Redesigning a minibinder for a cell wall hydrolase

The target was a cell wall hydrolase from Herbiconiux daphne.

Target sequence: MPVSVDTLYTAVTVYKEARGEPRQCQVLVAEVVRNRMDNKGMTAGEVVKERGQFSWVPLLRGKSISSEYDRLKIRTRNGDKEMLNQAVDIAQDVLDPEYDTGNNLFYFHSRRGHKYDVKCGNLYFSYRHK

Starting binder sequence: QPISLEAFLFLRQYGQGLRVFRRHGTPEELAALNRLYQRAARNPTPAVLRAFLRRVEARVAVILERAARQ

Here is the predicted structure of the unmutated complex.
Amino acid sequence: MPVSVDTLYTAVTVYKEARGEPRQCQVLVAEVVRNRMDNKGMTAGEVVKERGQFSWVPLLRGKSISSEYDRLKIRTRNGDKEMLNQAVDIAQDVLDPEYDTGNNLFYFHSRRGHKYDVKCGNLYFSYRHK
Amino acid sequence: QPISLEAFLFLRQYGQGLRVFRRHGTPEELAALNRLYQRAARNPTPAVLRAFLRRVEARVAVILERAARQ
């Protein structure tokens, strides 16, 4: 089955930001993307590509997300390949139109000492606020 | 003030299960649910979580009764 561009943007974000984290924390990363999509009326690709949001995105240097996904598939060892596949599975689930994230997490970071609302693994998540 | 992952996942599980608000609720009811979630998440003591459950259950009952009269 072909994987949509939005699924690829979400999956690669999960992989690059959270591949070493527990699965639940990977799910929360995908849910932040979905919550931003719903709040802003944007596609996952638009959310992920917002200026300054994800440091890996400028490193694409204009290459398509499909090319980056193919590169990751070819270059990863078996363990990392499983993490990439898991990220795709998570993204497909979270982007299902019927999926309800059940929360309002809107930001995350890995910086010790910065403010946050909930910690999951080594990731620090925050709600959207005024 | 941060909340524990456990308390957060508890609140998230209830949020995921409240499809009634998304399918049958008014925008006002959905906004009220979101406010209840945010308040509980800021201070998720057992008492706050129990009060949250009671309020959510009461609102779900109203919505379902209204939907059933269709």
């Amino acid at each position: 089955m072909p994987v949509s561009v939005d699924t690829l943007y979400t999956a690669v974000t999960v992989y690059k930001e959270a591949r070493g984290e527990p699965r639940q924390c990977q799910v929360l990363v995908a849910e932040v993307v979905r919550n931003r999509m719903d709040n802003k009326g944007m596609t996952a690709g638009e959310v992920v590509k917002e200026r300054g949001q994800f440091s890996w995105v400028p490193l694409l240097r204009g290459k398509s997300i499909s090319s980056e996904y193919d590169r990751l598939k070819i270059r990863t060892r078996n363990g990392d390949k499983e993490m990439l596949n898991q990220a795709v599975d998570i993204a497909q689930d979270v982007l299902d139109p019927e999926y309800d994230t059940g929360n309002n997490l809107f930001y995350f970071h890995s910086r010790r000492g910065h403010k946050y609302d909930v910690k999951c693994g080594n990731l620090y998540f925050s709600y959207r606020h005024k | 003030q941060p909340i524990s992952l456990e308390a957060f996942l508890f609140l998230r599980q209830y949020g995921q299960g409240l499809r009634v608000f998304r399918r049958h609720g008014t925008p006002e009811e959905l906004a009220a649910l979101n406010r209840l979630y945010q308040r509980a998440a800021r201070n998720p003591t057992p008492a706050v979580l129990r009060a949250f459950l009671r309020r959510v259950e009461a609102r779900v009952a109203v919505i379902l009764e209204r939907a059933a009269r269709q």

All structures and outcomes here are computed predictions, and none has been checked by experiment.

The first design made the change G15K in the binder's first helix, where the glycine had only grazed the target's D100 and G102. With G15K, the binder was predicted to grip the target better. The lysine rested against G102 in a target loop, and the binder's R12 gained a contact there too. A long side chain probably covered surface that glycine left bare, and it may also have steadied the helix. This design became the template, the best so far and the basis for further changes.

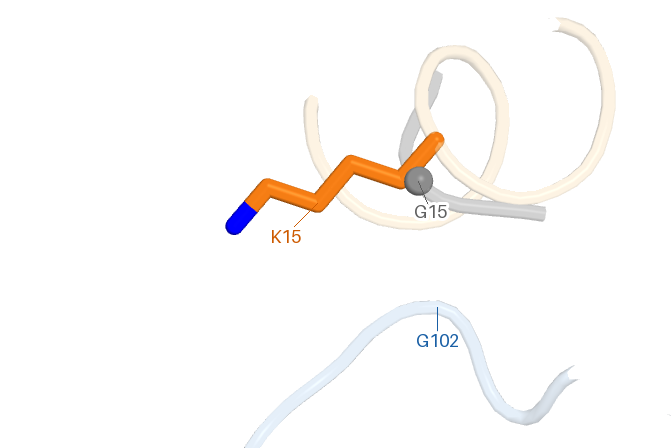
G15K beside the target's G102, with the old residue in gray, the new side chain in orange and the target in blue. Only one of the repeated predictions is pictured each time, with dashes for its possible hydrogen bonds; the discussion ignores those that don't recur across predictions.

Next came L9V, at a first-helix leucine that lay against Q24 on a target helix. This variant's predicted affinity fell far below the template's, and it could not be placed reliably on the target. Valine is shorter than leucine and less suited to helices, so both reach and helix stability may have suffered.

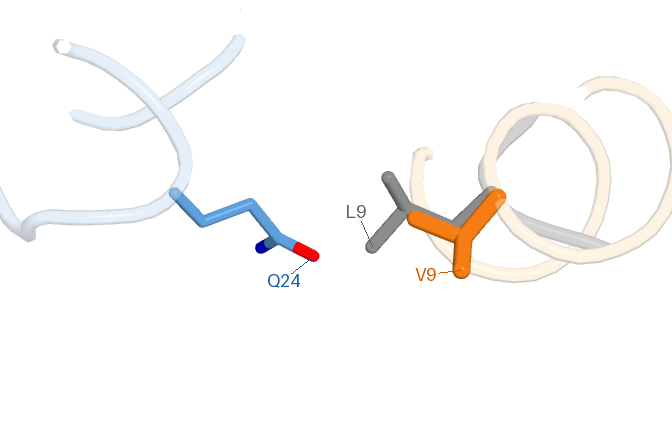
L9V, shown with the target's Q24.

A47E/V48I altered two residues in the binder's third helix, neither in lasting contact with the target. Under these changes, computed affinity hardly moved. The new side chains also stayed clear of the target, which likely explained the tie, and they were not kept.

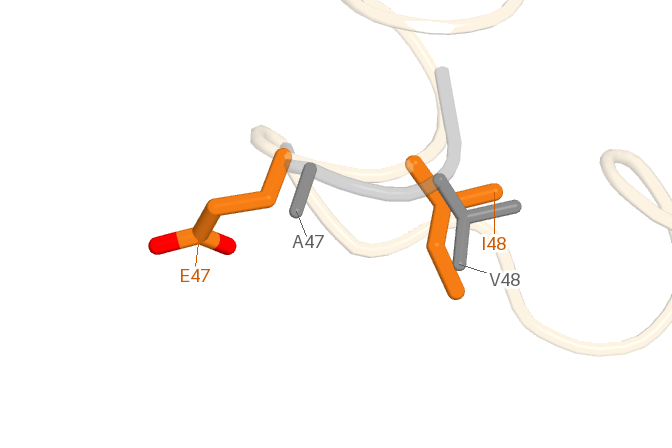
A47E/V48I, with no target residue near enough to draw.

L9V/K15T replaced the binder's leucine beside target Q24 and its lysine beside target G102. The mutant's predicted binding was greatly diminished. V9 only brushed Q24, while T15 still met G102. Elsewhere, binder Q16 gained a contact with G102, and binder R23 lost its salt bridge to target E98. L9V had already been very costly alone, so the threonine could not be blamed with any certainty.

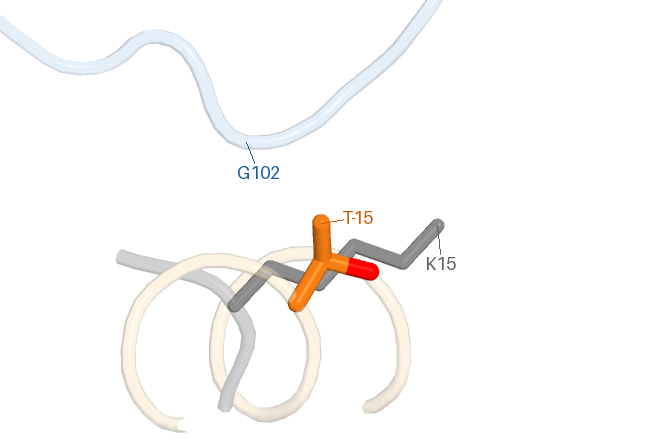
The K15T change next to the target's G102.

F8W changed a first-helix phenylalanine that nestled among the target's L28, N103, L105 and V118. With tryptophan there, the binder's modelled grip was far worse, and no dependable bound structure emerged. The larger double ring may not have fitted this mostly hydrophobic pocket.

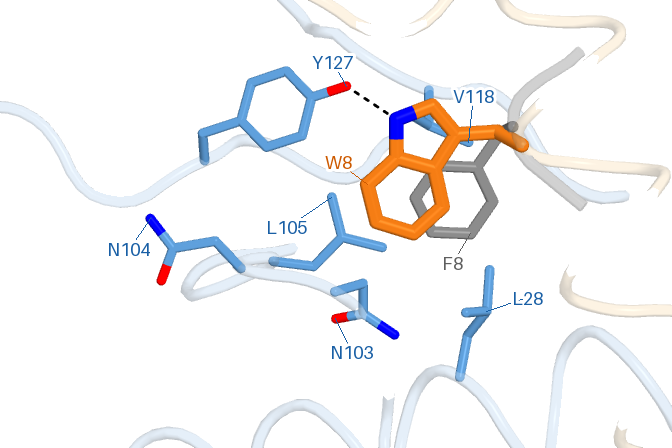
F8W among the target's L28, N103, N104, L105, V118 and Y127.

I3L fell in the binder's opening loop, where the isoleucine's backbone formed a hydrogen bond with the backbone of target D117. The variant roughly matched the template in predicted affinity and was not adopted. Leucine made the same bond to this target strand, presumably because a link between backbones could accommodate a similar side chain.

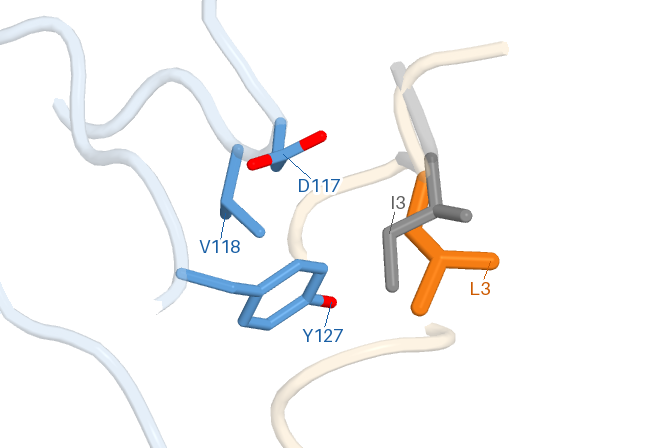
I3L alongside the target's D117, V118 and Y127.

L5M/R19Y made two changes in the first helix, where L5 had leaned on target C120 and R19 on target D100. Under this pair, expected affinity dropped steeply, and the binder's placement became uncertain. Methionine may have fitted less snugly than leucine, or tyrosine may have suited the acidic target loop less well than a positive arginine. The two effects could not be separated.

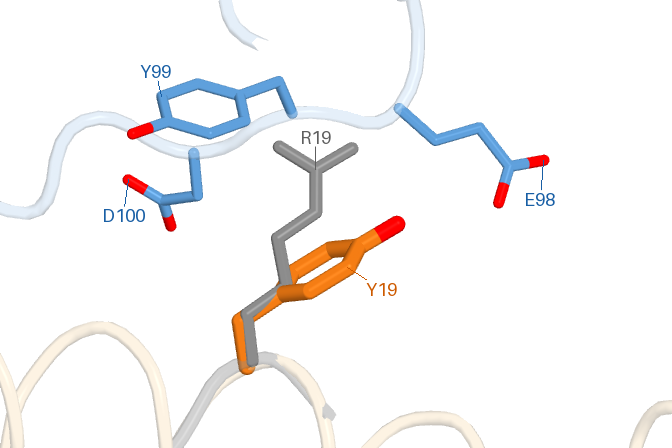
R19Y, laid onto the earlier design's pose, near the target's E98, Y99 and D100.

L36E/L64K put charged residues in place of leucines in the second and third helices, neither of which had steadily touched the target. Predicted binding was enhanced in this mutant, and it became the new template, with G15K retained. E36 and K64 made no lasting target contacts either, so the contacts did not explain the gain. The charges may have favored the binder's own fold, though neither change could be credited individually.

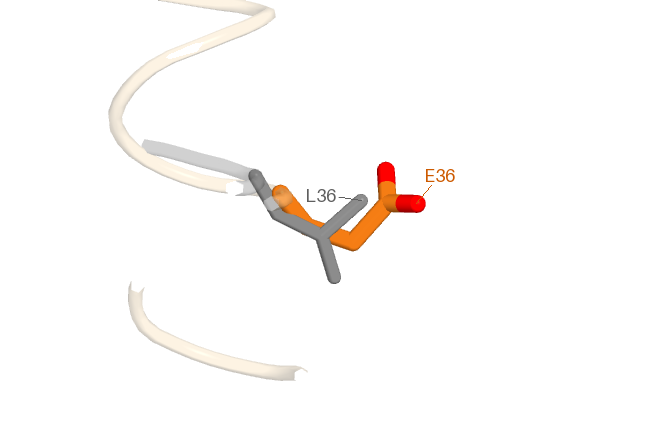
The L36E change, with no target residue close enough to show.

A51E changed a third-helix alanine that had no regular contact with the target. With A51E, the binder was expected to hold on about as well as the template. The glutamate found no target partner, probably because it lay too far away, and the template kept its alanine.

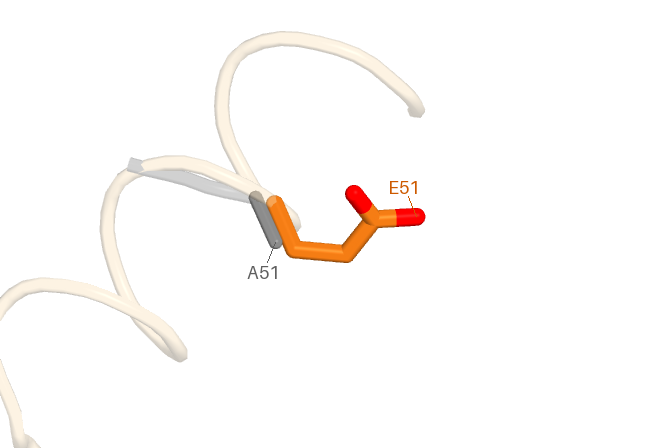
A51E, with no target residue within drawing range.

L9I/R23Y altered the binder's leucine against target Q24 and the first-helix arginine that formed a salt bridge with target E98. The variant's computed affinity decreased sharply relative to the template. I9 scarcely reached Q24, and Y23 had no stable target contact. Either loss could have mattered: isoleucine, like valine, branches close to the backbone and presents a different shape from leucine, while tyrosine lacks the charge for a salt bridge.

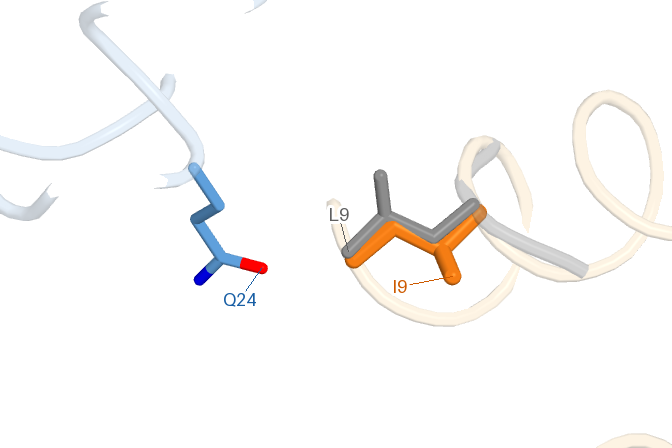
The L9I change beside the target's Q24.

L5E/R23H replaced the binder's leucine resting on target C120 and its arginine paired with target E98. Under these changes, predicted affinity moved far downward, leaving no trustworthy picture of the complex. Glutamate is costly to bury where a leucine sat, and histidine is shorter than arginine and mostly uncharged, so either or both might have been responsible.

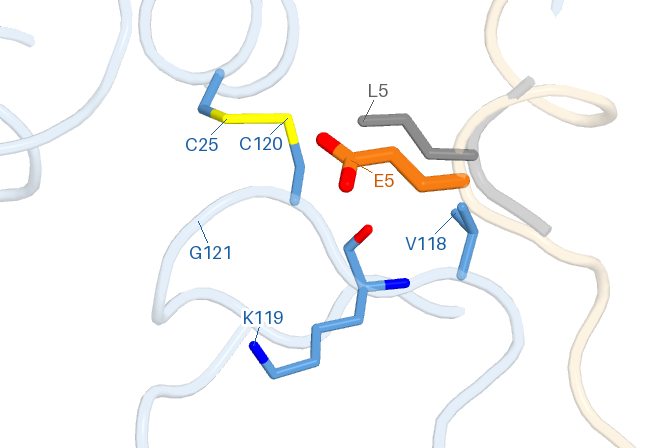
L5E, overlaid on the earlier design's pose, with the target's C25, V118, K119, C120 and G121.

A61R swapped another third-helix alanine that lacked a steady target contact. The mutant's modelled binding was essentially preserved. The arginine did not engage the target, so its charge apparently added little, and it was not carried forward.

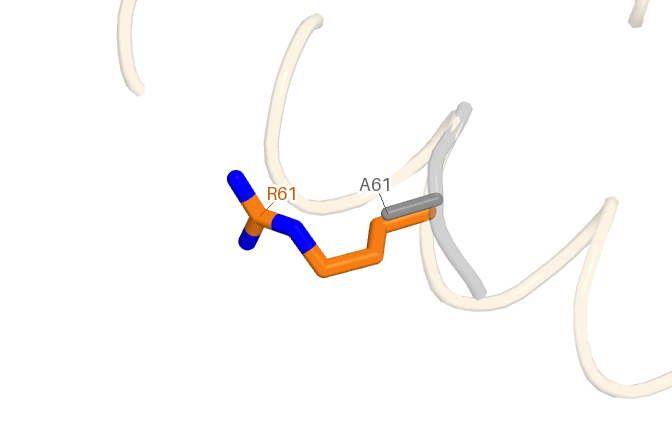
A61R, with no target residue nearby to display.

P2Y/I3R changed the opening loop, where P2 sat against target Y116 and I3 made the backbone bond to target D117. With both changes, the binder was predicted to grip far worse, and its bound position could not be settled. Losing the rigid proline may have loosened the loop, or arginine may have been a poor substitute where isoleucine and leucine had both served.

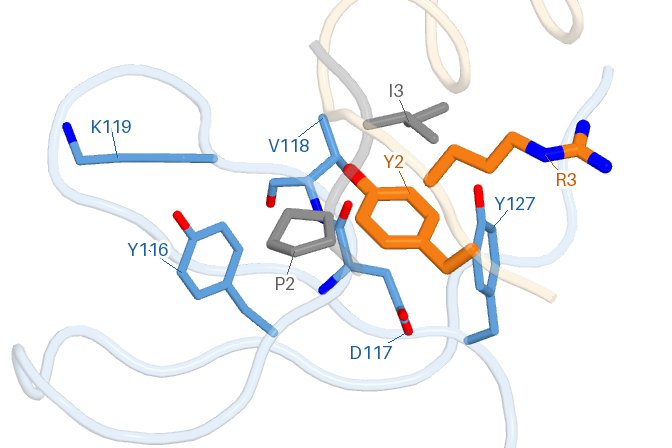
P2Y/I3R, placed on the earlier design's pose, with the target's Y116, D117, V118, K119 and Y127.

Q13A trimmed a first-helix glutamine that had no persistent target contact. This variant's predicted affinity was about level with the template's, and the template stayed unchanged. Alanine made no steady contact either, suggesting that even the binding helix had side chains that contributed little.

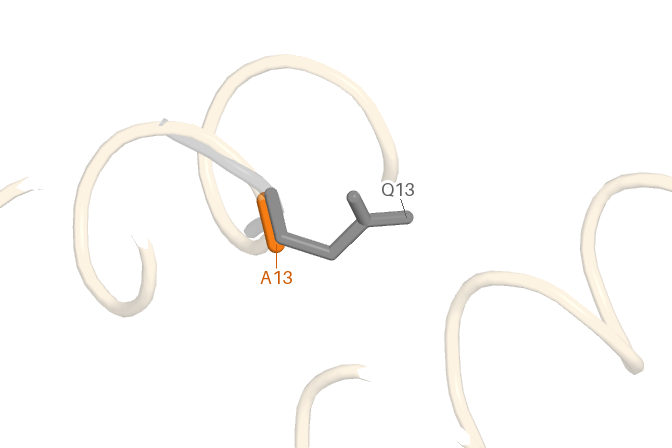
Q13A, with no target residue close enough to include.

L11I altered a first-helix leucine that only skimmed target G102. Under L11I, expected affinity stayed about where it was. Isoleucine lost that faint contact, which had probably been worth little, and the change was not kept.

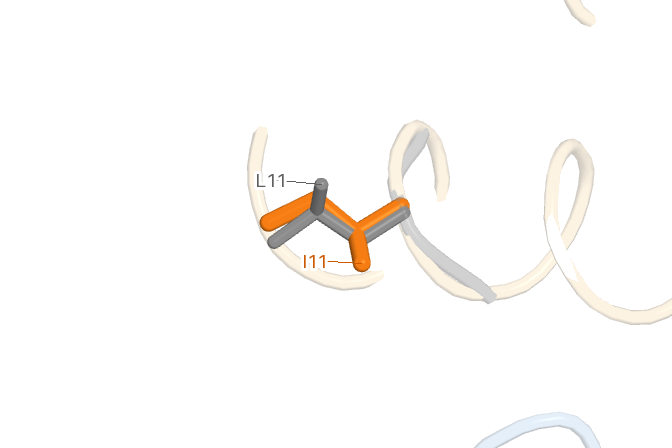
L11I, with no target residue near enough to appear.

F8I replaced the binder's aromatic ring among target L28, N103, L105 and V118 with a smaller, branched side chain. The mutant's predicted binding was severely diminished, and it had no reliable placement on the target. Together with F8W, this suggested that being hydrophobic was not enough, and that the pocket favored phenylalanine's particular size and shape.

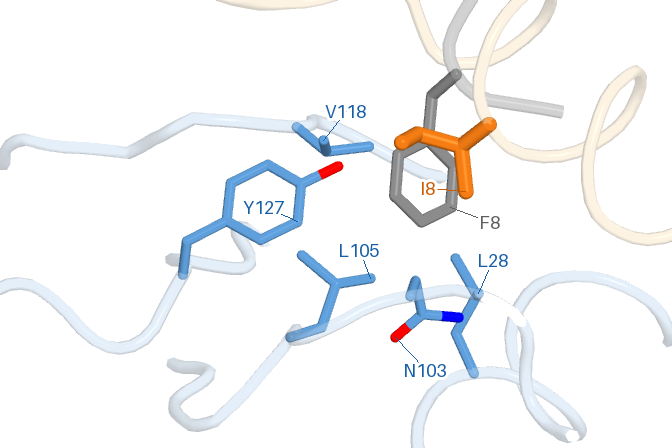
F8I among the target's L28, N103, L105, V118 and Y127.

The best design overall was G15K/L36E/L64K, which was predicted to bind far better than the starting binder, with a confidently modelled interface.

Final binder sequence: QPISLEAFLFLRQYKQGLRVFRRHGTPEELAALNREYQRAARNPTPAVLRAFLRRVEARVAVIKERAARQ

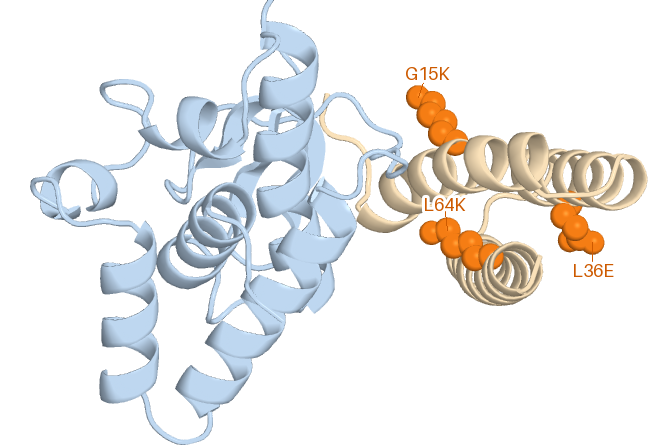
The whole final complex, with the target in pale blue, the binder in pale orange and the side chains that differ from the start as orange spheres.

For this target, the predictions favored a binder that worked through its opening loop and first helix. The clearest preferences were phenylalanine at binder position 8, against target L28, N103, L105 and V118, and leucine at position 9, against target Q24. Binder L5 lay on target C120 and binder P2 on target Y116, though these were only changed alongside other residues. Position 3 accepted isoleucine or leucine for its backbone bond to target D117.

Farther along the helix, the favored design used long polar or positive side chains against an acidic surface. Binder R12 paired with target E31, and binder R19 and R23 with target E98. Binder Q16 formed hydrogen bonds to the backbone of target D100 and T101, and lysine was preferred to glycine at position 15, beside target G102.

The predictions argued against resizing the binder's F8 or shortening L9 to valine, and against the paired changes that removed P2, L5, R19 or R23. Positions without steady target contacts were much more forgiving, and the charged pair E36 and K64 was favored there over the original leucines.